A binder for this site on the YfcL protein from Ferrimonas faces two kinds of chemistry at once. The target's helices expose aromatic rings, valines and glycines, and this largely nonpolar surface is bordered by acidic side chains that are costly to strip of water.

The target sequence is: MLERWDEICHQWVAEHLENGSDDEVFASGYLQGHFAVVLAGLEQQAEVSLTDLESRMEAHLEQARSELAPGDMALVQGAWAELAQRLS

The starting design, a 67-residue minibinder, is: GKELLAMLLKLRKRGERALAKVRAKMEEGADPEEPEAALLVSLKLTNEAIAAARIEVARREREGLPQ

Modelled complex:
């Protein structure tokens, strides 16, 4: 399951690199870093659900408000909504 | 080509600013180890994309192809 989620994220980022705007490439690349850390953490669990992944990602993004300008934060939140749809 | 490379260089600067903010909070006693790790991964991936873009720009120049 984690391997499939990682593949989905990498393909999604690659699509933005090929066809995305500056903002889309920024947001997807930024999110990919958080996604990688979350997946590494989930590897420690015997059983993992999509709800676990979503919960951890949302916690990471809440912390990101303190490090991103409001416009960049909005872009990253929109990117997460898009990636989450692909994971479902 | 050169447009992708220019975009990636701008994106790296945005990521570096975010990392600097996280590191400033660490100096103030916050414990943002996971946010720092996430930004370092994002910057590593950005640098890999920059390296690939530079190779492609050089290839196109060598072969007389459009950038």
């Amino acid at each position: 399951m984690l391997e499939r989620w990682d593949e989905i994220c990498h393909q999604w980022v690659a699509e933005h690199l090929e066809n995305g705007s500056d903002d889309e490439v920024f947001a997807s690349g930024y999110l990919q870093g958080h996604f990688a850390v979350v997946l590494a953490g989930l590897e420690q669990q015997a059983e993992v659900s999509l709800t676990d992944l979503e919960s951890r990602m949302e916690a990471h993004l809440e912390q990101a408000r303190s490090e991103l300008a409001p416009g960049d934060m909005a872009l990253v939140q929109g990117a997460w909504a898009e990636l989450a749809q692909r994971l479902s | 080509g050169k447009e992708l490379l220019a975009m990636l260089l701008k994106l790296r600067k945005r990521g570096e600013r975010a990392l600097a903010k996280v590191r400033a909070k660490m100096e103030e006693g916050a414990d943002p180890e996971e946010p720092e790790a996430a930004l370092l991964v994002s910057l590593k991936l950005t640098n890999e994309a920059i390296a690939a873009a530079r190779i492609e720009v050089a290839r196109r120049e060598r072969e007389g192809l459009p950038q």

All structures and effects on binding described here come from computational prediction, with no laboratory measurement behind them.

On the binder's first helix, Leu11 lies against target Val25 and Phe26, while Lys10 and Arg14 pair with target aspartates. On its second helix, Leu39, Val41 and Leu45 meet target Tyr30, Gly33 and Gln32, respectively. Each candidate is made from, and compared with, the best design so far, called the baseline.

The first candidate changes Met7 to Glu in the first helix, where the methionine rests on target Asp22 and Val25. The substitution is predicted to be deleterious, and no reliable bound arrangement emerges. A carboxylate here would probably be repelled by Asp22 and make a poor partner for the valine.

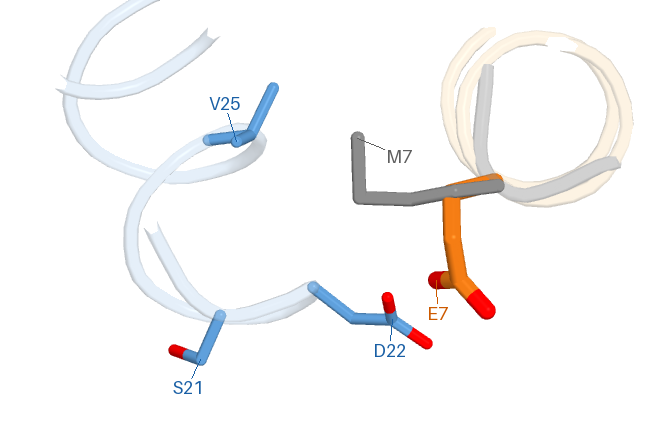
Met7 to Glu, overlaid on the baseline pose near target Ser21, Asp22 and Val25, with the old side chain gray, the new one orange and target residues blue. The close-ups each come from a single predicted structure, whose polar contacts are dashed; the discussion ignores those that don't recur across predictions.

In the second helix, binder Glu34 lies against target His60. Changing Glu34 to Asp reduces predicted binding and leaves the binder's placement uncertain. Aspartate keeps the charge but is one methylene shorter, which suggests that charge alone is insufficient and reach matters.

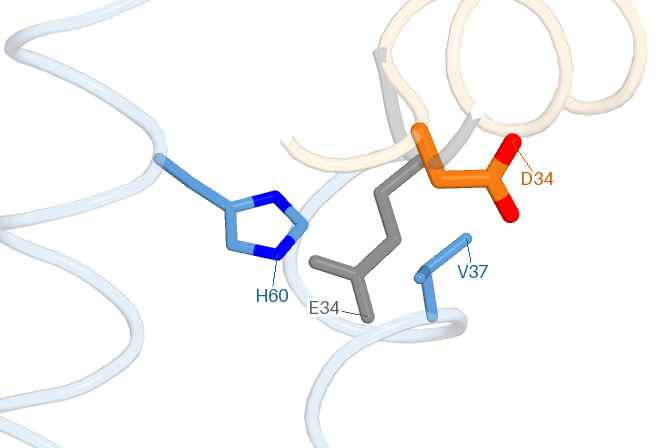
Glu34 to Asp, overlaid on the baseline pose, with target Val37 and His60.

Another candidate changes Glu34 to Ser, putting a small hydroxyl-bearing residue at the same contact with target His60. This is predicted to be deleterious, again without a dependable model of the complex. Serine can form hydrogen bonds, but it is probably too short to stand in for glutamate.

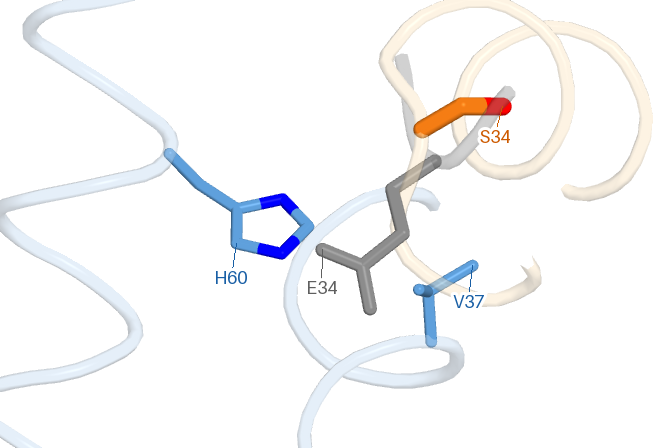
Glu34 to Ser beside target Val37 and His60.

Next, Lys10 to Arg is combined with Ser42 to Ala. The lysine forms a salt bridge with target Asp22, and the serine, on the second helix, hydrogen bonds to the backbone of target Gly29. Predicted binding is essentially unchanged, so neither is kept. Arg10 preserves the salt bridge, while Ala42 only grazes target Gly29, Tyr30 and Gly33. Both substitutions may be harmless, or a gain from one may offset a loss from the other.

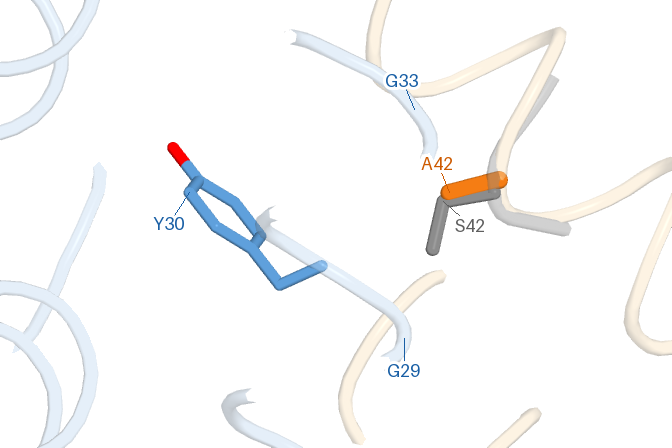
Ser42 to Ala, facing target Gly29, Tyr30 and Gly33.

Leu8 to Val alters a first-helix residue that makes only glancing contact with target Leu17. Predicted binding is reduced, and the binder cannot be placed with confidence. So faint a contact does not explain the result, although valine's weaker preference for helices may contribute.

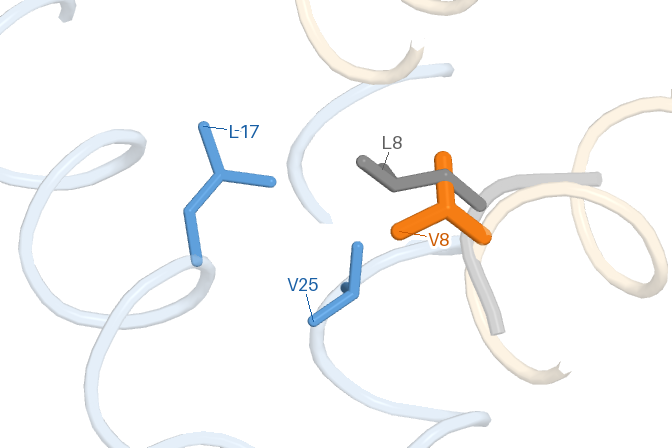
Leu8 to Val near target Leu17 and Val25.

Glu34 to Ala trims the side chain that meets target His60 to a methyl group. The change is predicted to be deleterious and yields no trustworthy pose. Alanine suits helices well, so the simplest reading of the Asp, Ser and Ala variants together is that this position needs glutamate's length, perhaps along with its charge.

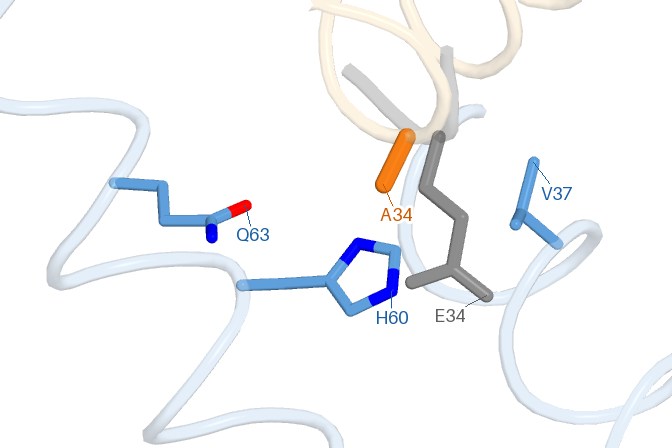
Glu34 to Ala with target Val37, His60 and Gln63.

With the starting design still the baseline, Gly15 to Phe changes a first-helix position that has no consistent contact with the target. Predicted binding is greatly improved, and this candidate becomes the baseline. The new ring settles against target Phe26, Gly29 and Tyr30. Elsewhere, binder Ser42 gains a hydrogen bond to the backbone of target Gly33, and binder Met7 loses its contact with target Asp22. Because Gly29 has no side chain, it likely leaves a hollow between the target's two aromatic rings, which phenylalanine can fill. Replacing glycine may also steady the binder's helix.

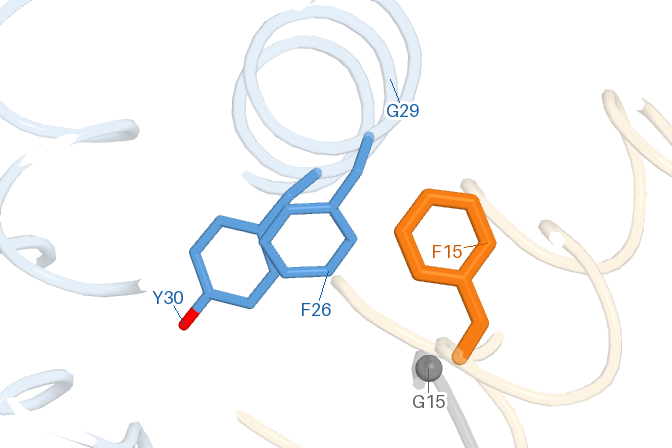
Gly15 to Phe with target Phe26, Gly29 and Tyr30.

Leu39 to Phe puts an aromatic ring on the second helix, where the leucine sits against target Tyr30. It is predicted to be strongly deleterious, and leucine stays. Phe39 still meets Tyr30, so the contacts alone do not account for the loss. The larger, flatter side chain may fit this space less well than leucine.

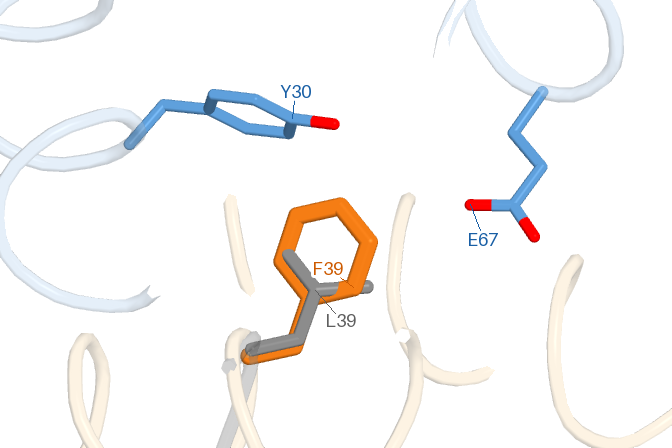
Leu39 to Phe near target Tyr30 and Glu67.

Lys25 to Met replaces a first-helix residue that hydrogen bonds to both the side chain and the backbone of target Ser66. The substitution is predicted to be neutral and is not carried forward. Met25 leans on target Ser66 and Glu67, and binder Lys21 makes fuller contact with Glu67. The added packing plausibly compensates for the lost hydrogen bonds.

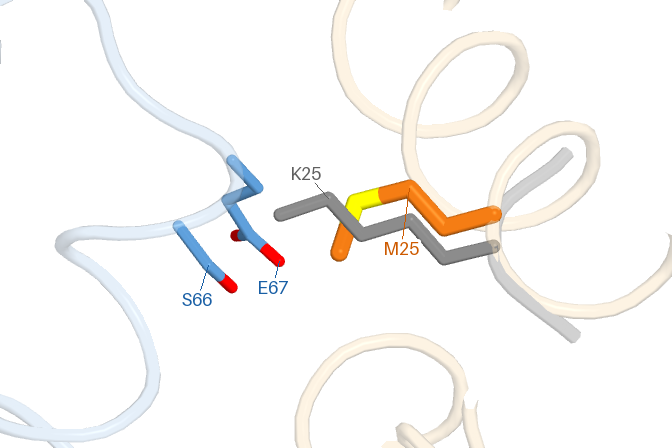
Lys25 to Met beside target Ser66 and Glu67.

One helical turn away, Lys21 to Glu reverses the charge of a residue that just brushes target Glu67 in the baseline. Predicted binding is about the same, and the baseline stands. Glu21 has no persistent target contact, so it can presumably avoid repulsion by pointing into solvent.

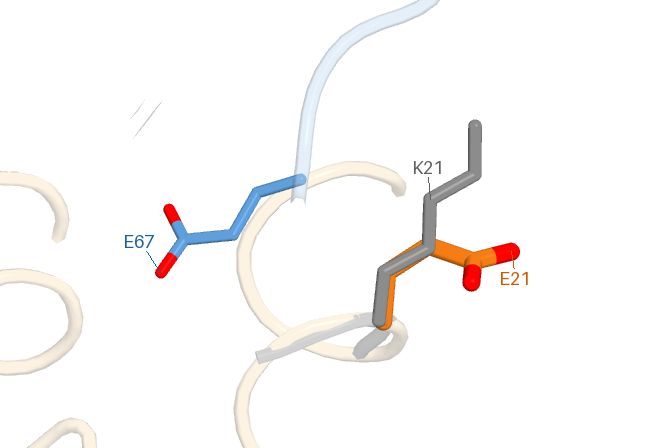
Lys21 to Glu near target Glu67.

The next candidate pairs Met7 to Val with Ser42 to Leu. The methionine touches target Val25, and the serine hydrogen bonds to the backbone of target Gly29 and Gly33. Predicted binding is sharply reduced, with no credible docked arrangement. Leucine cannot make those side-chain hydrogen bonds and may be too bulky so near the target backbone, while valine may fall short of Val25. The two effects cannot be separated.

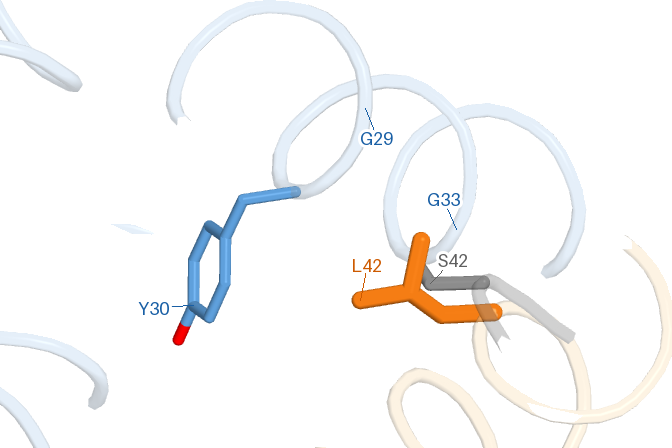
Ser42 to Leu, facing target Gly29, Tyr30 and Gly33.

Pro35 to Ser falls near the start of the second helix, where the proline contacts target Gln63 and Glu67. It is predicted to be beneficial and joins Phe15 in the baseline. Ser35 hydrogen bonds to Glu67. Proline has no hydrogen bond donor, so giving this carboxylate a polar partner is a likely source of the gain.

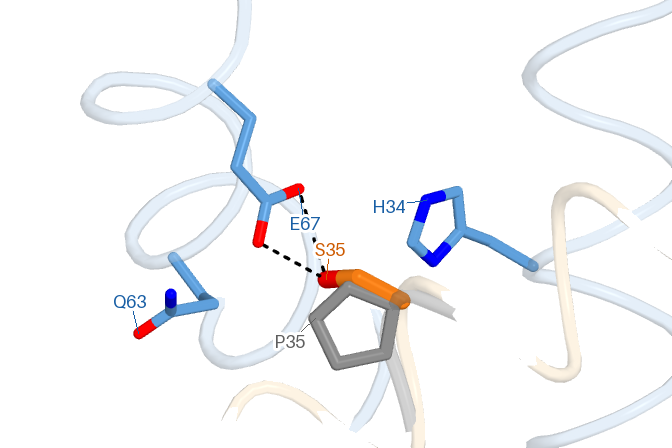
Pro35 to Ser with target His34, Gln63 and Glu67.

Arg14 to Trp and Ala38 to Gln are then made together. The arginine forms salt bridges with target Asp23 and Asp72 and lies along target Phe26, while the second-helix alanine sits against target Gly33 and His34. The pair is predicted to be strongly deleterious, and the complex has no reliable pose. Tryptophan cannot replace the salt bridges, and glutamine may crowd a close approach between helices. Either or both could be responsible.

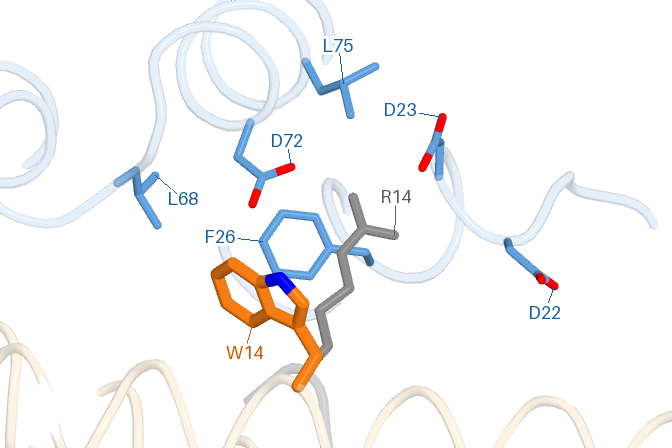
Arg14 to Trp, overlaid on the baseline pose, with target Asp22, Asp23, Phe26, Leu68, Asp72 and Leu75.

Another candidate combines Lys10 to Arg with Pro32 to Val. The lysine pairs with target Asp22, and the proline, in the loop between the helices, lightly touches target Gln63 and Glu67. Predicted binding is improved, and both substitutions enter the baseline. Arg10 keeps the salt bridge and Val32 keeps the same faint contacts, so the interface offers no clear explanation. A change in loop geometry is possible, but neither substitution is tested alone.

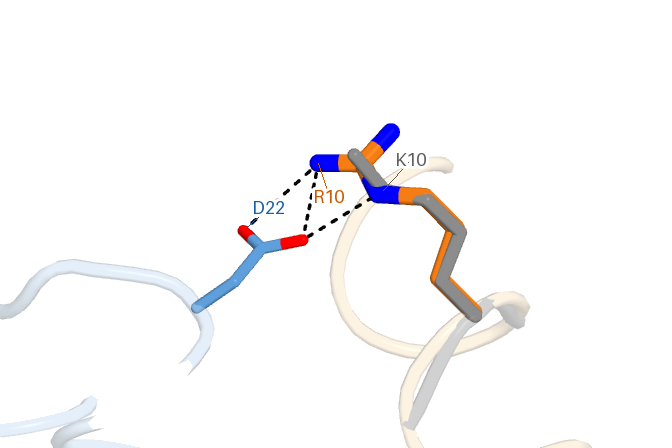
Lys10 to Arg beside target Asp22.

Leu4 to Met comes with Ala38 to Ile. The leucine, early in the first helix, skims target Leu17, and the alanine meets target Gly33 and His34. Predicted binding is greatly reduced. Met4 now contacts target Leu17 and Glu18, binder Leu8 also settles on Leu17, and Ile38 keeps alanine's partners. However, binder Val22 and Glu34 lose their packing with target Glu67 and His60, respectively, and binder Lys25 loses its hydrogen bond to the backbone of target Ser66. One interpretation is that isoleucine wedges that end of the interface open, though a role for Met4 cannot be excluded.

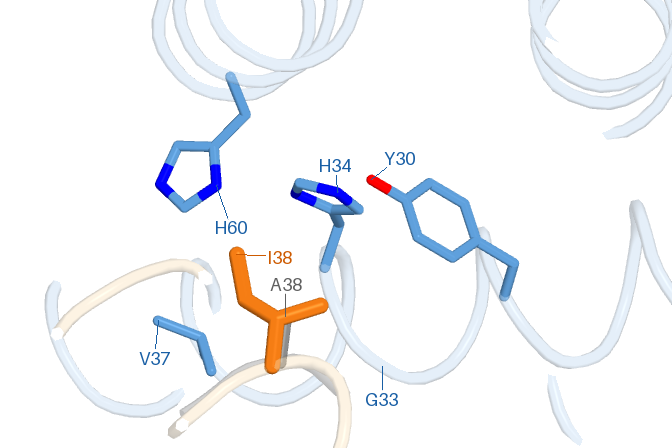
Ala38 to Ile with target Tyr30, Gly33, His34, Val37 and His60.

Met7 to Lys places a positive charge where the methionine touches target Val25. This is predicted to be neutral, so methionine is retained. Lys7 still reaches Val25 and hydrogen bonds to the backbone of target Leu17 and Gly20, while binder Leu4 and Leu8 gain packing against Leu17. Lysine's long hydrocarbon stem probably mimics methionine, and the new hydrogen bonds may only repay the cost of desolvating its amine.

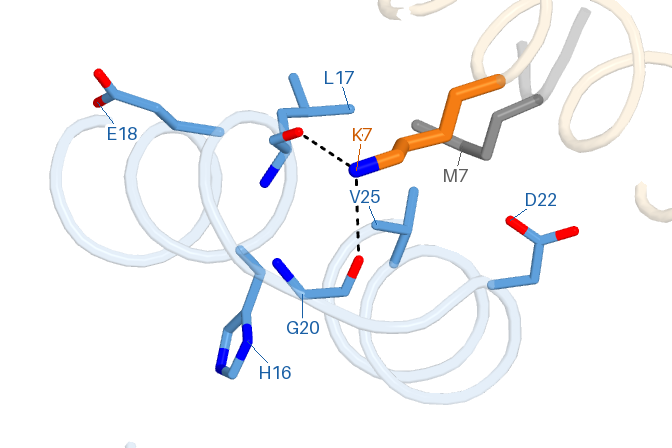
Met7 to Lys among target His16, Leu17, Glu18, Gly20, Asp22 and Val25.

Leu4 to Val shortens a side chain in marginal contact with target Leu17. Predicted binding is effectively unchanged, and the substitution is not adopted. Val4 makes no lasting contact with the target, consistent with a peripheral position that has little to lose.

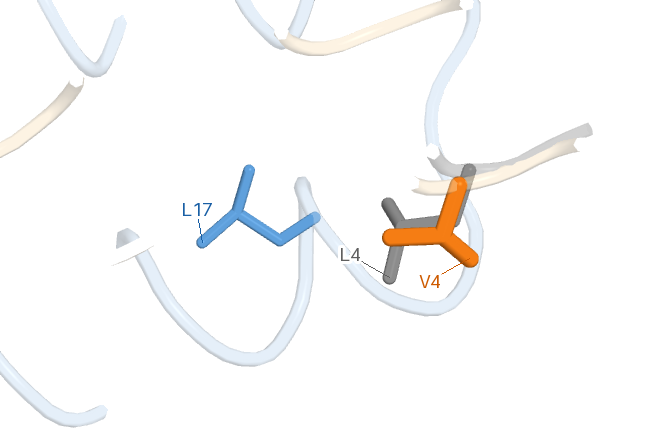
Leu4 to Val near target Leu17.

Arg10 to Tyr is tried alongside Lys25 to Gly. The arginine makes the salt bridge to target Asp22, and the lysine hydrogen bonds to the backbone of target Ser66. The combination is predicted to be deleterious, and the baseline holds. Neither new residue engages the target consistently. The lost charge pair may matter, as may glycine's flexibility and its lack of the packing that methionine supplies at position 25.

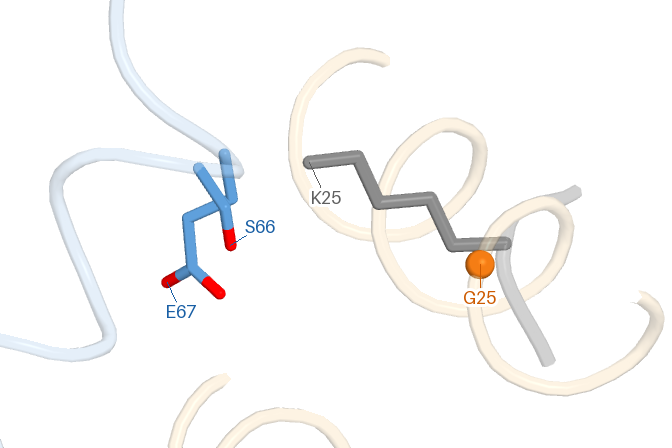
Lys25 to Gly beside target Ser66 and Glu67.

The best design overall carries Lys10 to Arg, Gly15 to Phe, Pro32 to Val and Pro35 to Ser. Its interface is modelled with confidence, and its predicted binding is greatly improved over the start.

Its sequence is: GKELLAMLLRLRKRFERALAKVRAKMEEGADVEESEAALLVSLKLTNEAIAAARIEVARREREGLPQ

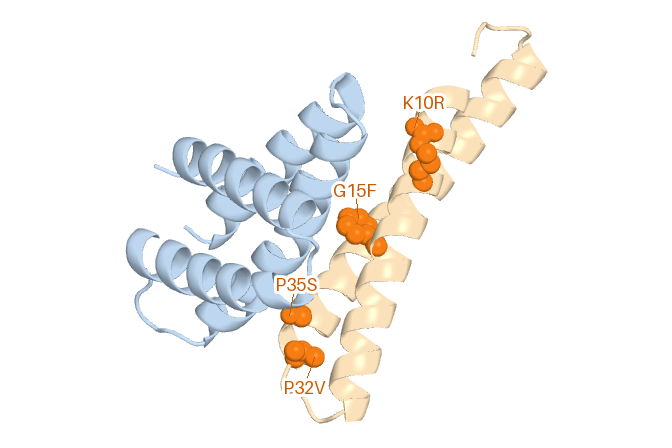
The whole final complex, with the target pale blue, the binder pale orange and side chains that differ from the start as orange spheres.

For this target, the predictions favor a nonpolar center built around binder Phe15, which covers target Phe26, Gly29 and Tyr30 and is flanked by binder Leu11 and Leu39. Where the second helix passes the target's glycines, they favor small residues such as binder Ala38 and Ser42. Every candidate that enlarges either fares much worse, although each also carries a second substitution.

Around that center, the favored binder offers Arg10 and Arg14 to target Asp22, Asp23 and Asp72, a hydrogen bond donor at position 35 to target Glu67, and a full-length Glu34 to target His60. Binder positions 7 and 25 accept either methionine or lysine, and positions 4 and 21 show some latitude. The predictions argue against an acid at position 7, valine at 8, a shorter side chain at 34 and phenylalanine at 39, and they suggest caution about giving up the salt bridges.